Biochemist: The target is an aldehyde-activating protein from Alphaproteobacteria: MLISGQCLCGAVHYRGETEPQFQVKCYCTDCRKSSAAGHAAMMGFAREAIAVSGEVKEFHSRADSGTEVARAFCPICGSGIYSKNAAMPHLIFLRASTLDNPDLFAPQIVVWAARAPSWDPVAKGIQAFSEGPPRG

The starting binder is this nanobody: QVQLQESGGGLVQPGGSLRLSCIASGRIDIVFSIGWFRQVPGKERTFVSGIVLNDDRTYYVNSVKGRFTISRDRAKNTVYLQMNSLKPEDTAVYYCAALDPNLMGYYWGQGTQVTVSS

The predicted pose of the binder on its target:
Amino acid sequence: MLISGQCLCGAVHYRGETEPQFQVKCYCTDCRKSSAAGHAAMMGFAREAIAVSGEVKEFHSRADSGTEVARAFCPICGSGIYSKNAAMPHLIFLRASTLDNPDLFAPQIVVWAARAPSWDPVAKGIQAFSEGPPRG
Amino acid sequence: QVQLQESGGGLVQPGGSLRLSCIASGRIDIVFSIGWFRQVPGKERTFVSGIVLNDDRTYYVNSVKGRFTISRDRAKNTVYLQMNSLKPEDTAVYYCAALDPNLMGYYWGQGTQVTVSS
């Protein structure tokens, strides 16, 4: 699979020839705030398979699990490009919204589904993980 | 919690074969995929192969494609890595890993040593 994408202004771009290992919509609060949307749509790839060009700035934060997460964005236009999670050091998570062909994103799972805001509901037919559904 | 127990490592000559097993127990319902990583002393763990539990989709790092096959037995909650045409560069500790997507992280086994040498 050929993957390419770029930020809004084109100063940051990426490409790769590989298959995604993990395709997820995350509704956690950090992903909602960092995406400026109801959720983050992310494709996980082997880091060595993705070449990122252009200057990014990274915001570092610590998840509730204690794991460090770095979220990279274009410092010129503000587009979120990728995240890196220290608990999964072999992966880079590209923001699907920056793909040149956005239909390449095929989400496999939803995480933190109980956090979905009313205006951005979880799509039917996608496996969801969270404290929300299923409720026992 | 998810517990993982590996077995099947050992010493083998170049060109030989080994089959690793990983028995998963506990909260399997929270696991998206199970796979194998390997680690050479002094280096980071690197991805080898994985299988998605929902649909059995498989992934391989390029250096093992055509030589290694991941599979599973759903009834036993066991994942296998068949390693054929082994090379000295395959020498490593092999770890079973279970991806918990809510944590965006892995549960790990204790590892099994694979040594390929003449």

Where does it sit?

Structural biologist: On a patch of strands and loops. Numbering each chain sequentially, binder Phe32 in CDR1 and Leu99, Pro101 and Met104 in CDR3 gather around target Phe22. Binder Tyr59 in CDR2 lies against target Pro20 and Gln21, while binder Tyr106 and framework Phe37 and Phe47 meet target His90. Every structure and binding outcome here is computed rather than measured.

Biochemist: What does I30P+G105I do in the first round?

Structural biologist: Predicted affinity is lower. Binder Ile30 originally grazes target Phe129, and binder Gly105 grazes target Ala87 and Met88. The variant cannot be placed reliably; proline may constrain CDR1, or isoleucine may crowd the target loop.

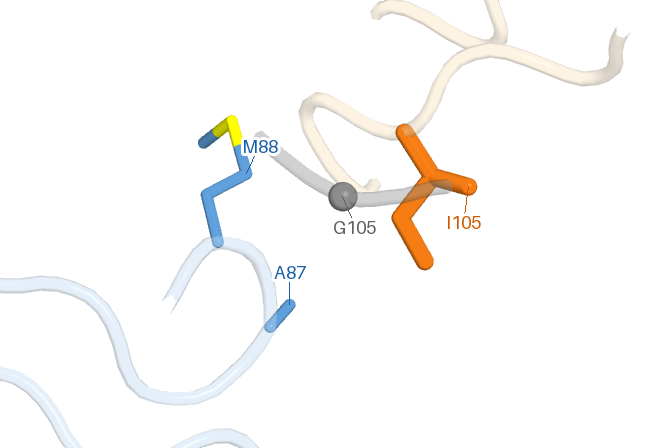
G105I beside target Ala87 and Met88, with the old residue gray, the new one orange and target residues blue. These views use one predicted model apiece and draw its polar contacts as dashes; the description keeps to bonds found in a majority of the models.

Biochemist: And S33N+L99I?

Structural biologist: The pair is predicted to be harmful here. Binder Ser33 has no consistent partner, while Leu99 rests on target Phe22 and Met88. Without a dependable model of the new contacts, the cause is unclear.

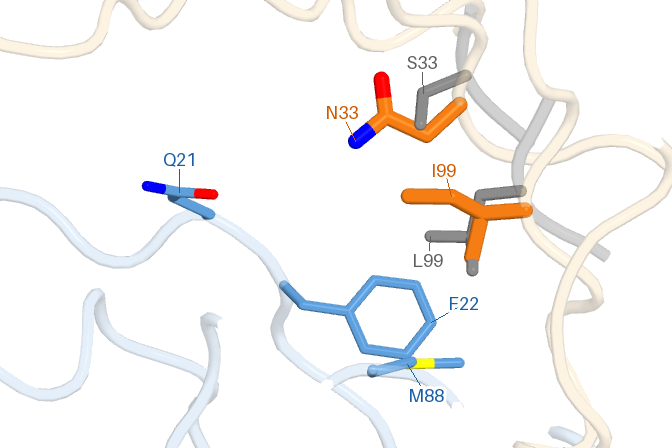
S33N+L99I with target Gln21, Phe22 and Met88.

Biochemist: What about V52N+L103K?

Structural biologist: Predicted affinity is higher, so this becomes the parent sequence, on which further changes are made. Binder Asn52 brushes target Gln108, where valine had no steady contact, and binder residue 103 trades a faint contact with target Asn85 for one with Ser65. Polar side chains may suit these polar neighbours, though such light contacts explain little.

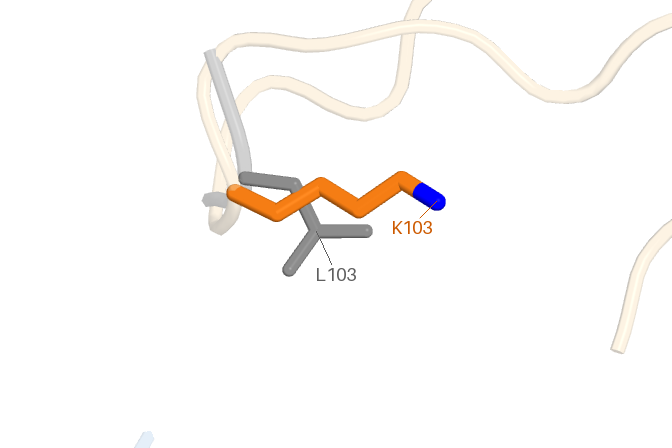
The binder's L103K change in close-up.

Biochemist: How does Y59V+L99V fare?

Structural biologist: Predicted affinity is much lower. In the parent sequence, these residues lean on target Gln21 and Phe22, respectively. Valines may be too short to fill both places, but the variant has no trustworthy pose.

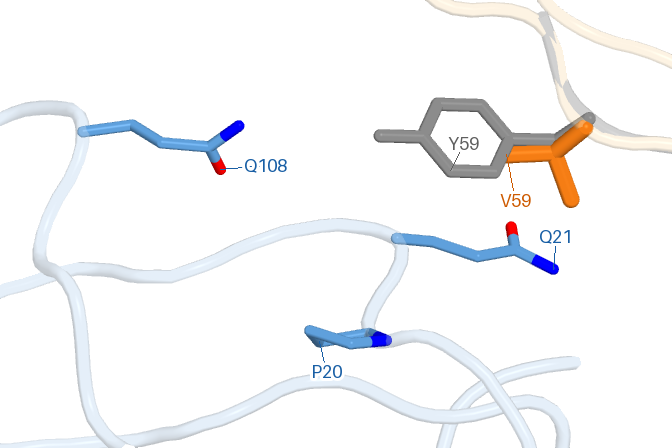
Y59V overlaid on the parent pose, near target Pro20, Gln21 and Gln108.

Biochemist: And P101Y+N102L, in CDR3?

Structural biologist: It is predicted to be very harmful. Binder Pro101 nestles among target Phe22, Ile109 and Phe129, and binder Asn102 hydrogen-bonds to target Glu131 and, through backbone, Trp112. The new arrangement is uncertain, but tyrosine may overfill proline's niche, and leucine's side chain cannot hydrogen-bond.

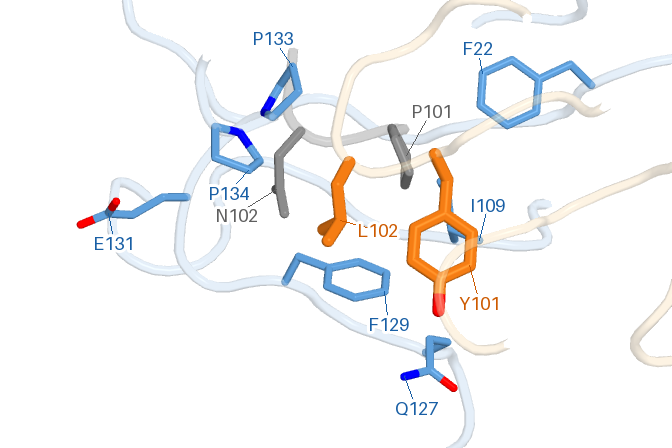
P101Y+N102L with target residues including Phe22, Ile109, Phe129 and Glu131.

Biochemist: What happens with F32Y+Y106D?

Structural biologist: Predicted affinity is far lower, and no convincing complex emerges. Binder Phe32 normally touches target Phe22, Gln108 and Ile109, and binder Tyr106 covers target Met88 and His90. Burying a hydroxyl or a charge there could cost favorable interactions with water.

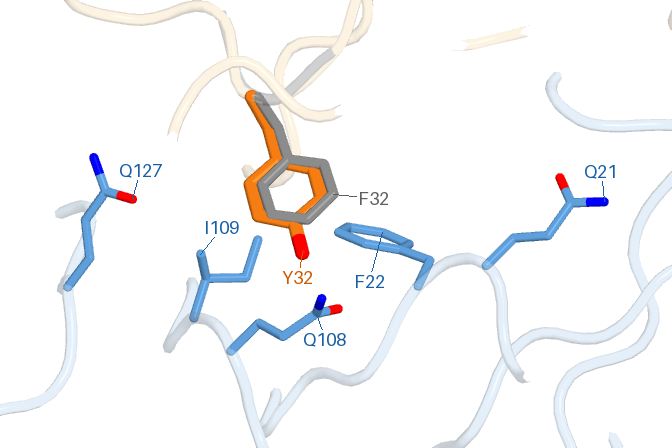
F32Y overlaid on the parent pose, near target Phe22, Gln108 and Ile109.

Biochemist: What does N54I+G105S do?

Structural biologist: It is predicted to be helpful, and both changes join the parent sequence. Binder residue 54, unengaged just before, now skims target Gln108 and Ile109, while binder Ser105 keeps only glycine's light touch on target Ala87. Binder Asp55 gains a hydrogen bond to target Gln108, which may outweigh binder Asn102 leaving target Phe129.

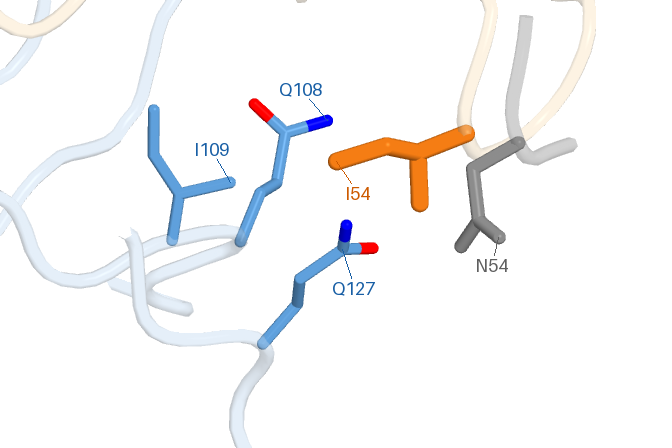
N54I with target Gln108, Ile109 and Gln127.

Biochemist: And D29Y+Y106F?

Structural biologist: This round gives lower predicted affinity. Binder residue 29 only grazes target Phe129 either way. Binder Phe106 retains target Met88 and His90 but loses Ala87, although binder Asn102 gains contact with target Glu131. Tyr106's hydroxyl may matter, but the two changes cannot be separated.

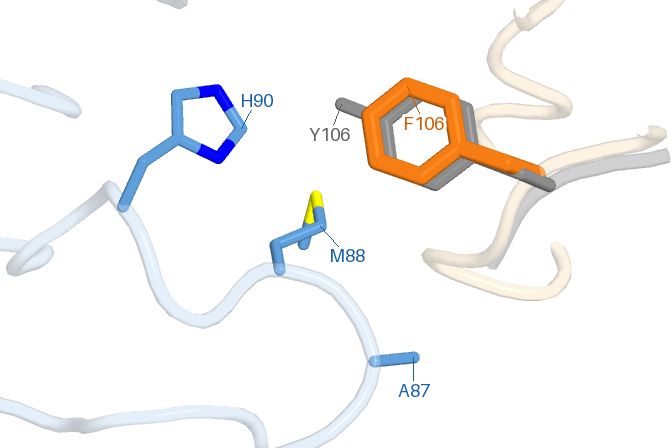
Y106F with target Ala87, Met88 and His90.

Biochemist: How about I28T+Y59W?

Structural biologist: Predicted affinity is much lower. Neither residue at binder position 28 engages the target steadily. Tryptophan keeps tyrosine's packing on target Pro20 and Gln21 and adds Glu19, while the hydrogen bond moves from Pro20's backbone to Glu19's. Binder Asn52 even gains hydrogen bonds, so the contacts do not explain the loss.

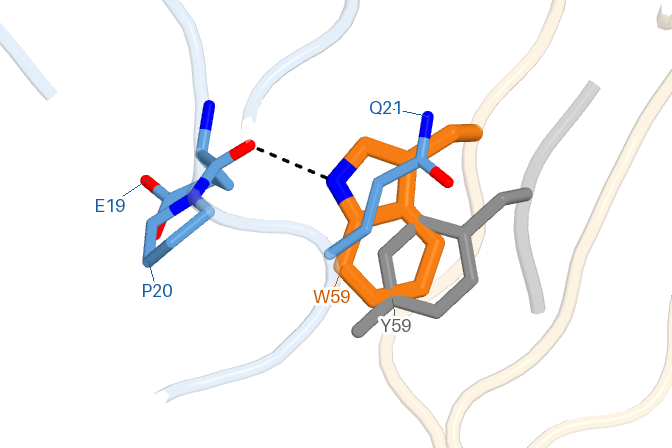
Y59W with target Glu19, Pro20 and Gln21.

Biochemist: What about Y59L+Y106L?

Structural biologist: Together they are predicted to be very harmful. The pose shifts: binder Leu59 touches target Gln21 and Ala46 but lacks the bond to Pro20, and binder Leu106 gives up target Met88 and His90, just reaching Ala87. Binder Met104 also leaves target Phe22. The two flat rings probably help seat the nanobody.

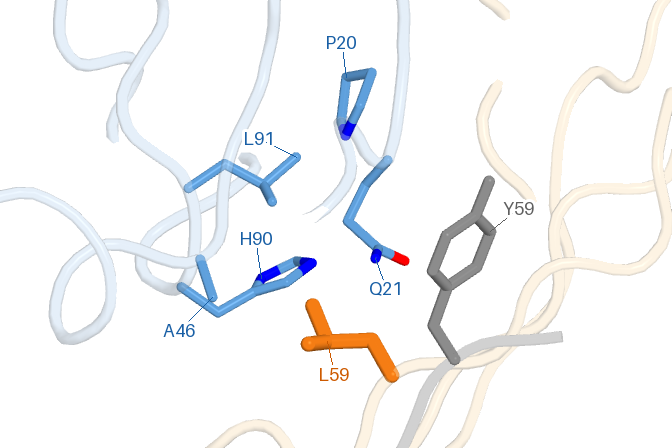
Y59L with target residues including Pro20, Gln21 and Ala46.

Biochemist: And S33N+L99I on the current parent sequence?

Structural biologist: Now predicted affinity is higher, and both changes are kept. Binder Asn33 lightly meets target Gln21 and Phe22, unlike serine, and binder Ile99 holds leucine's place on target Phe22 and Met88. Binder Asp29 and Asn52 gain hydrogen bonds to target Gln127 and Gln21, respectively, and binder Ile30 settles on target Phe129, while binder Phe32, Pro101 and Asn102 shed some contacts. The intervening changes apparently let the loops accommodate this pair.

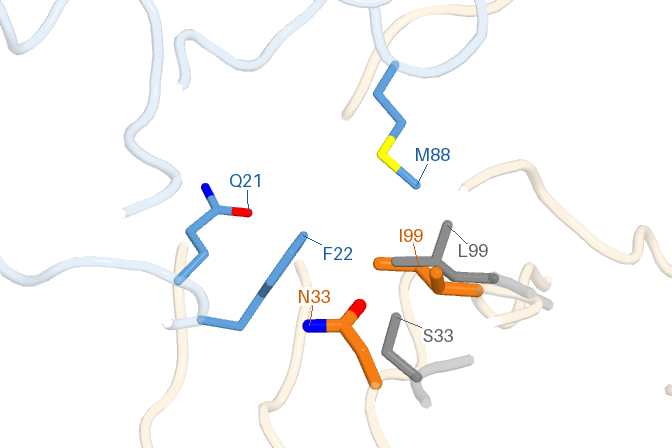
S33N+L99I beside target Gln21, Phe22 and Met88.

Biochemist: What does Y59F+I99V do?

Structural biologist: It is predicted to be harmless but no real gain, so the parent sequence stays. Binder Phe59 loses tyrosine's hydrogen bonds to the target backbone yet lies along Glu19, Pro20 and Gln21. Binder Val99 keeps target Met88 but not Phe22, and binder Met104 picks up target Phe93. At position 59, the ring may matter more than the hydroxyl.

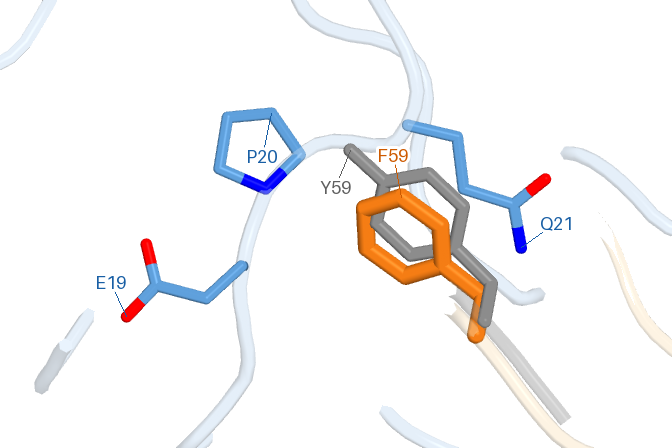
Y59F with target Glu19, Pro20 and Gln21.

Biochemist: And I30F+N52F?

Structural biologist: Predicted affinity is far lower, with no reliable placement. Binder Ile30 had rested on target Phe129, and binder Asn52 had bonded to target Gln108 and Gln21's backbone. Phenylalanine cannot supply those bonds and might crowd either site.

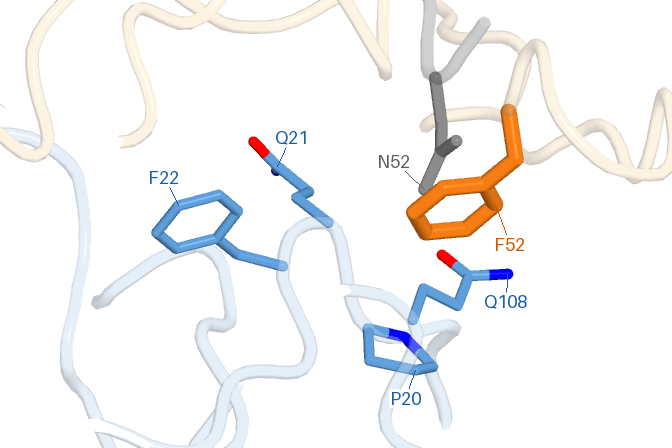
N52F with target Pro20, Gln21, Phe22 and Gln108.

Biochemist: How does R57Y+Y106D fare?

Structural biologist: It is predicted to be very harmful. It removes binder Arg57's salt bridge with target Glu19, along with the tyrosine that covers target Met88 and hydrogen-bonds to His90. Either loss could be responsible, and the new pose is unresolved.

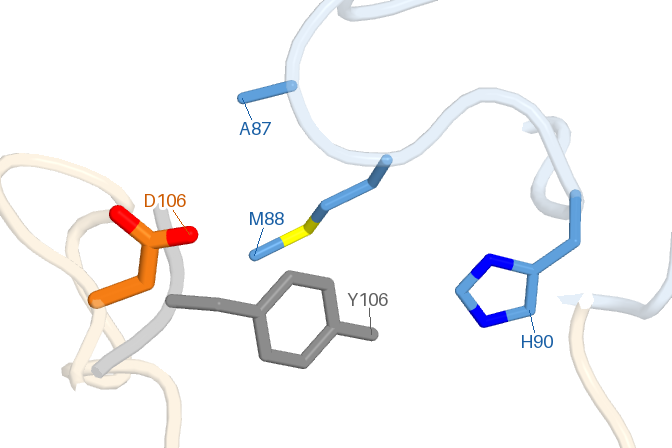
Y106D overlaid on the parent pose, near target Ala87, Met88 and His90.

Biochemist: What about I54Y+I99L?

Structural biologist: Much lower predicted affinity follows. Binder residue 54 moves from target Gln108 to hydrogen-bond with Gln127, while binder Leu99 keeps target Phe22 and Met88. Binder Phe32 and Pro101 regain packing, but the contacts that Asp29, Ile30 and Asn52 acquired with S33N+L99I vanish, apparently a poor trade.

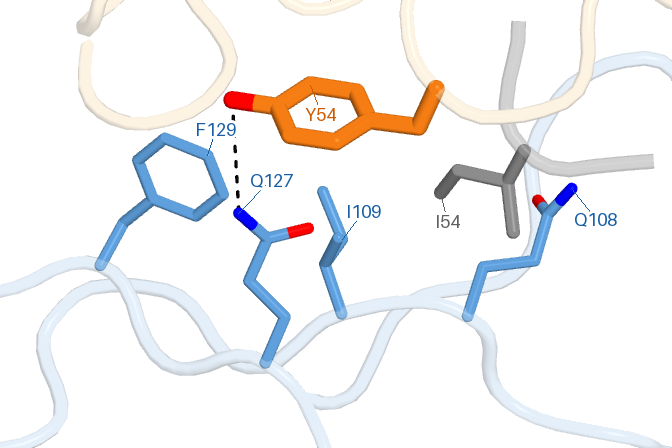
I54Y with target Gln108, Ile109, Gln127 and Phe129.

Biochemist: And F32G+R57P?

Structural biologist: That pair is predicted to be very harmful, leaving no credible pose. Glycine removes the ring lying against target Phe22 and Ile109, and proline cannot form the salt bridge to target Glu19. Both could also alter loop shape.

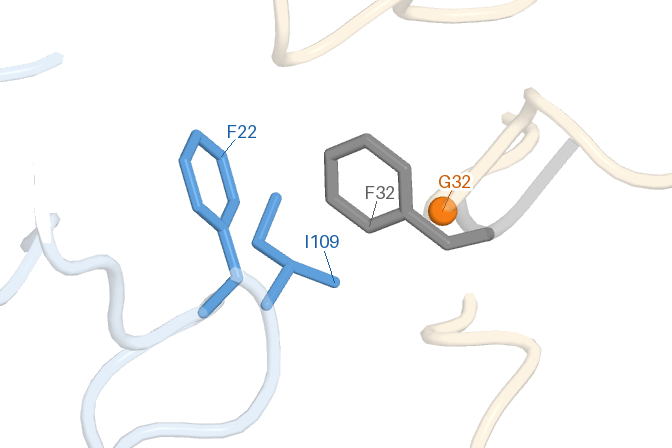
F32G overlaid on the parent pose, near target Phe22 and Ile109.

Biochemist: Which design comes out best?

Structural biologist: The one carrying S33N+V52N+N54I+L99I+L103K+G105S. Its predicted affinity is much higher than the starting nanobody's, with moderate confidence in the modelled interface. Its sequence is: QVQLQESGGGLVQPGGSLRLSCIASGRIDIVFNIGWFRQVPGKERTFVSGINLIDDRTYYVNSVKGRFTISRDRAKNTVYLQMNSLKPEDTAVYYCAAIDPNKMSYYWGQGTQVTVSS

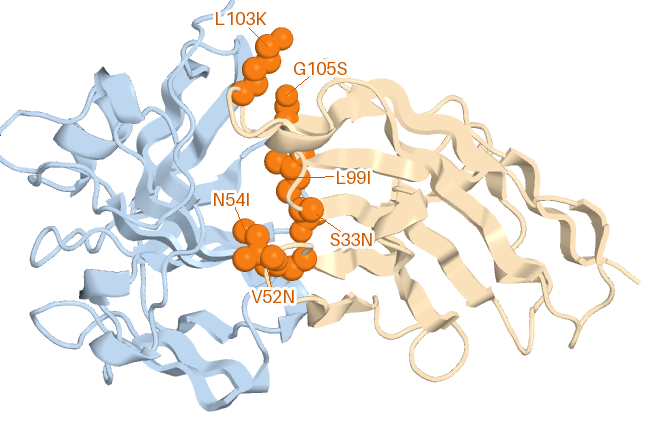
The final complex, with the target pale blue, the binder pale orange and side chains that differ from the start as orange spheres.

Biochemist: So what does this target want from a binder?

Structural biologist: The predictions favor hydrophobic cover for target Phe22 and Met88, supplied between them by binder Phe32, Ile99 and Met104, with binder Ile30 and Pro101 against target Phe129. Alongside, they favor tyrosine or phenylalanine at binder position 59, against target Pro20 and Gln21, and binder Tyr106 over target Met88 and His90. The polar edge suits binder Asn52 and Asp55 bonding to target Gln108, with binder Ile54 beside them, and binder Arg57 pairing with target Glu19.

They disfavor designs with aliphatic residues or tryptophan at binder position 59, aspartate or leucine at 106, glycine or tyrosine at 32, or bulky aromatics at 52, 54 or 101. Because the changes come in pairs, these preferences are inferences, and the same pair can be predicted harmful in one parent sequence and helpful in another.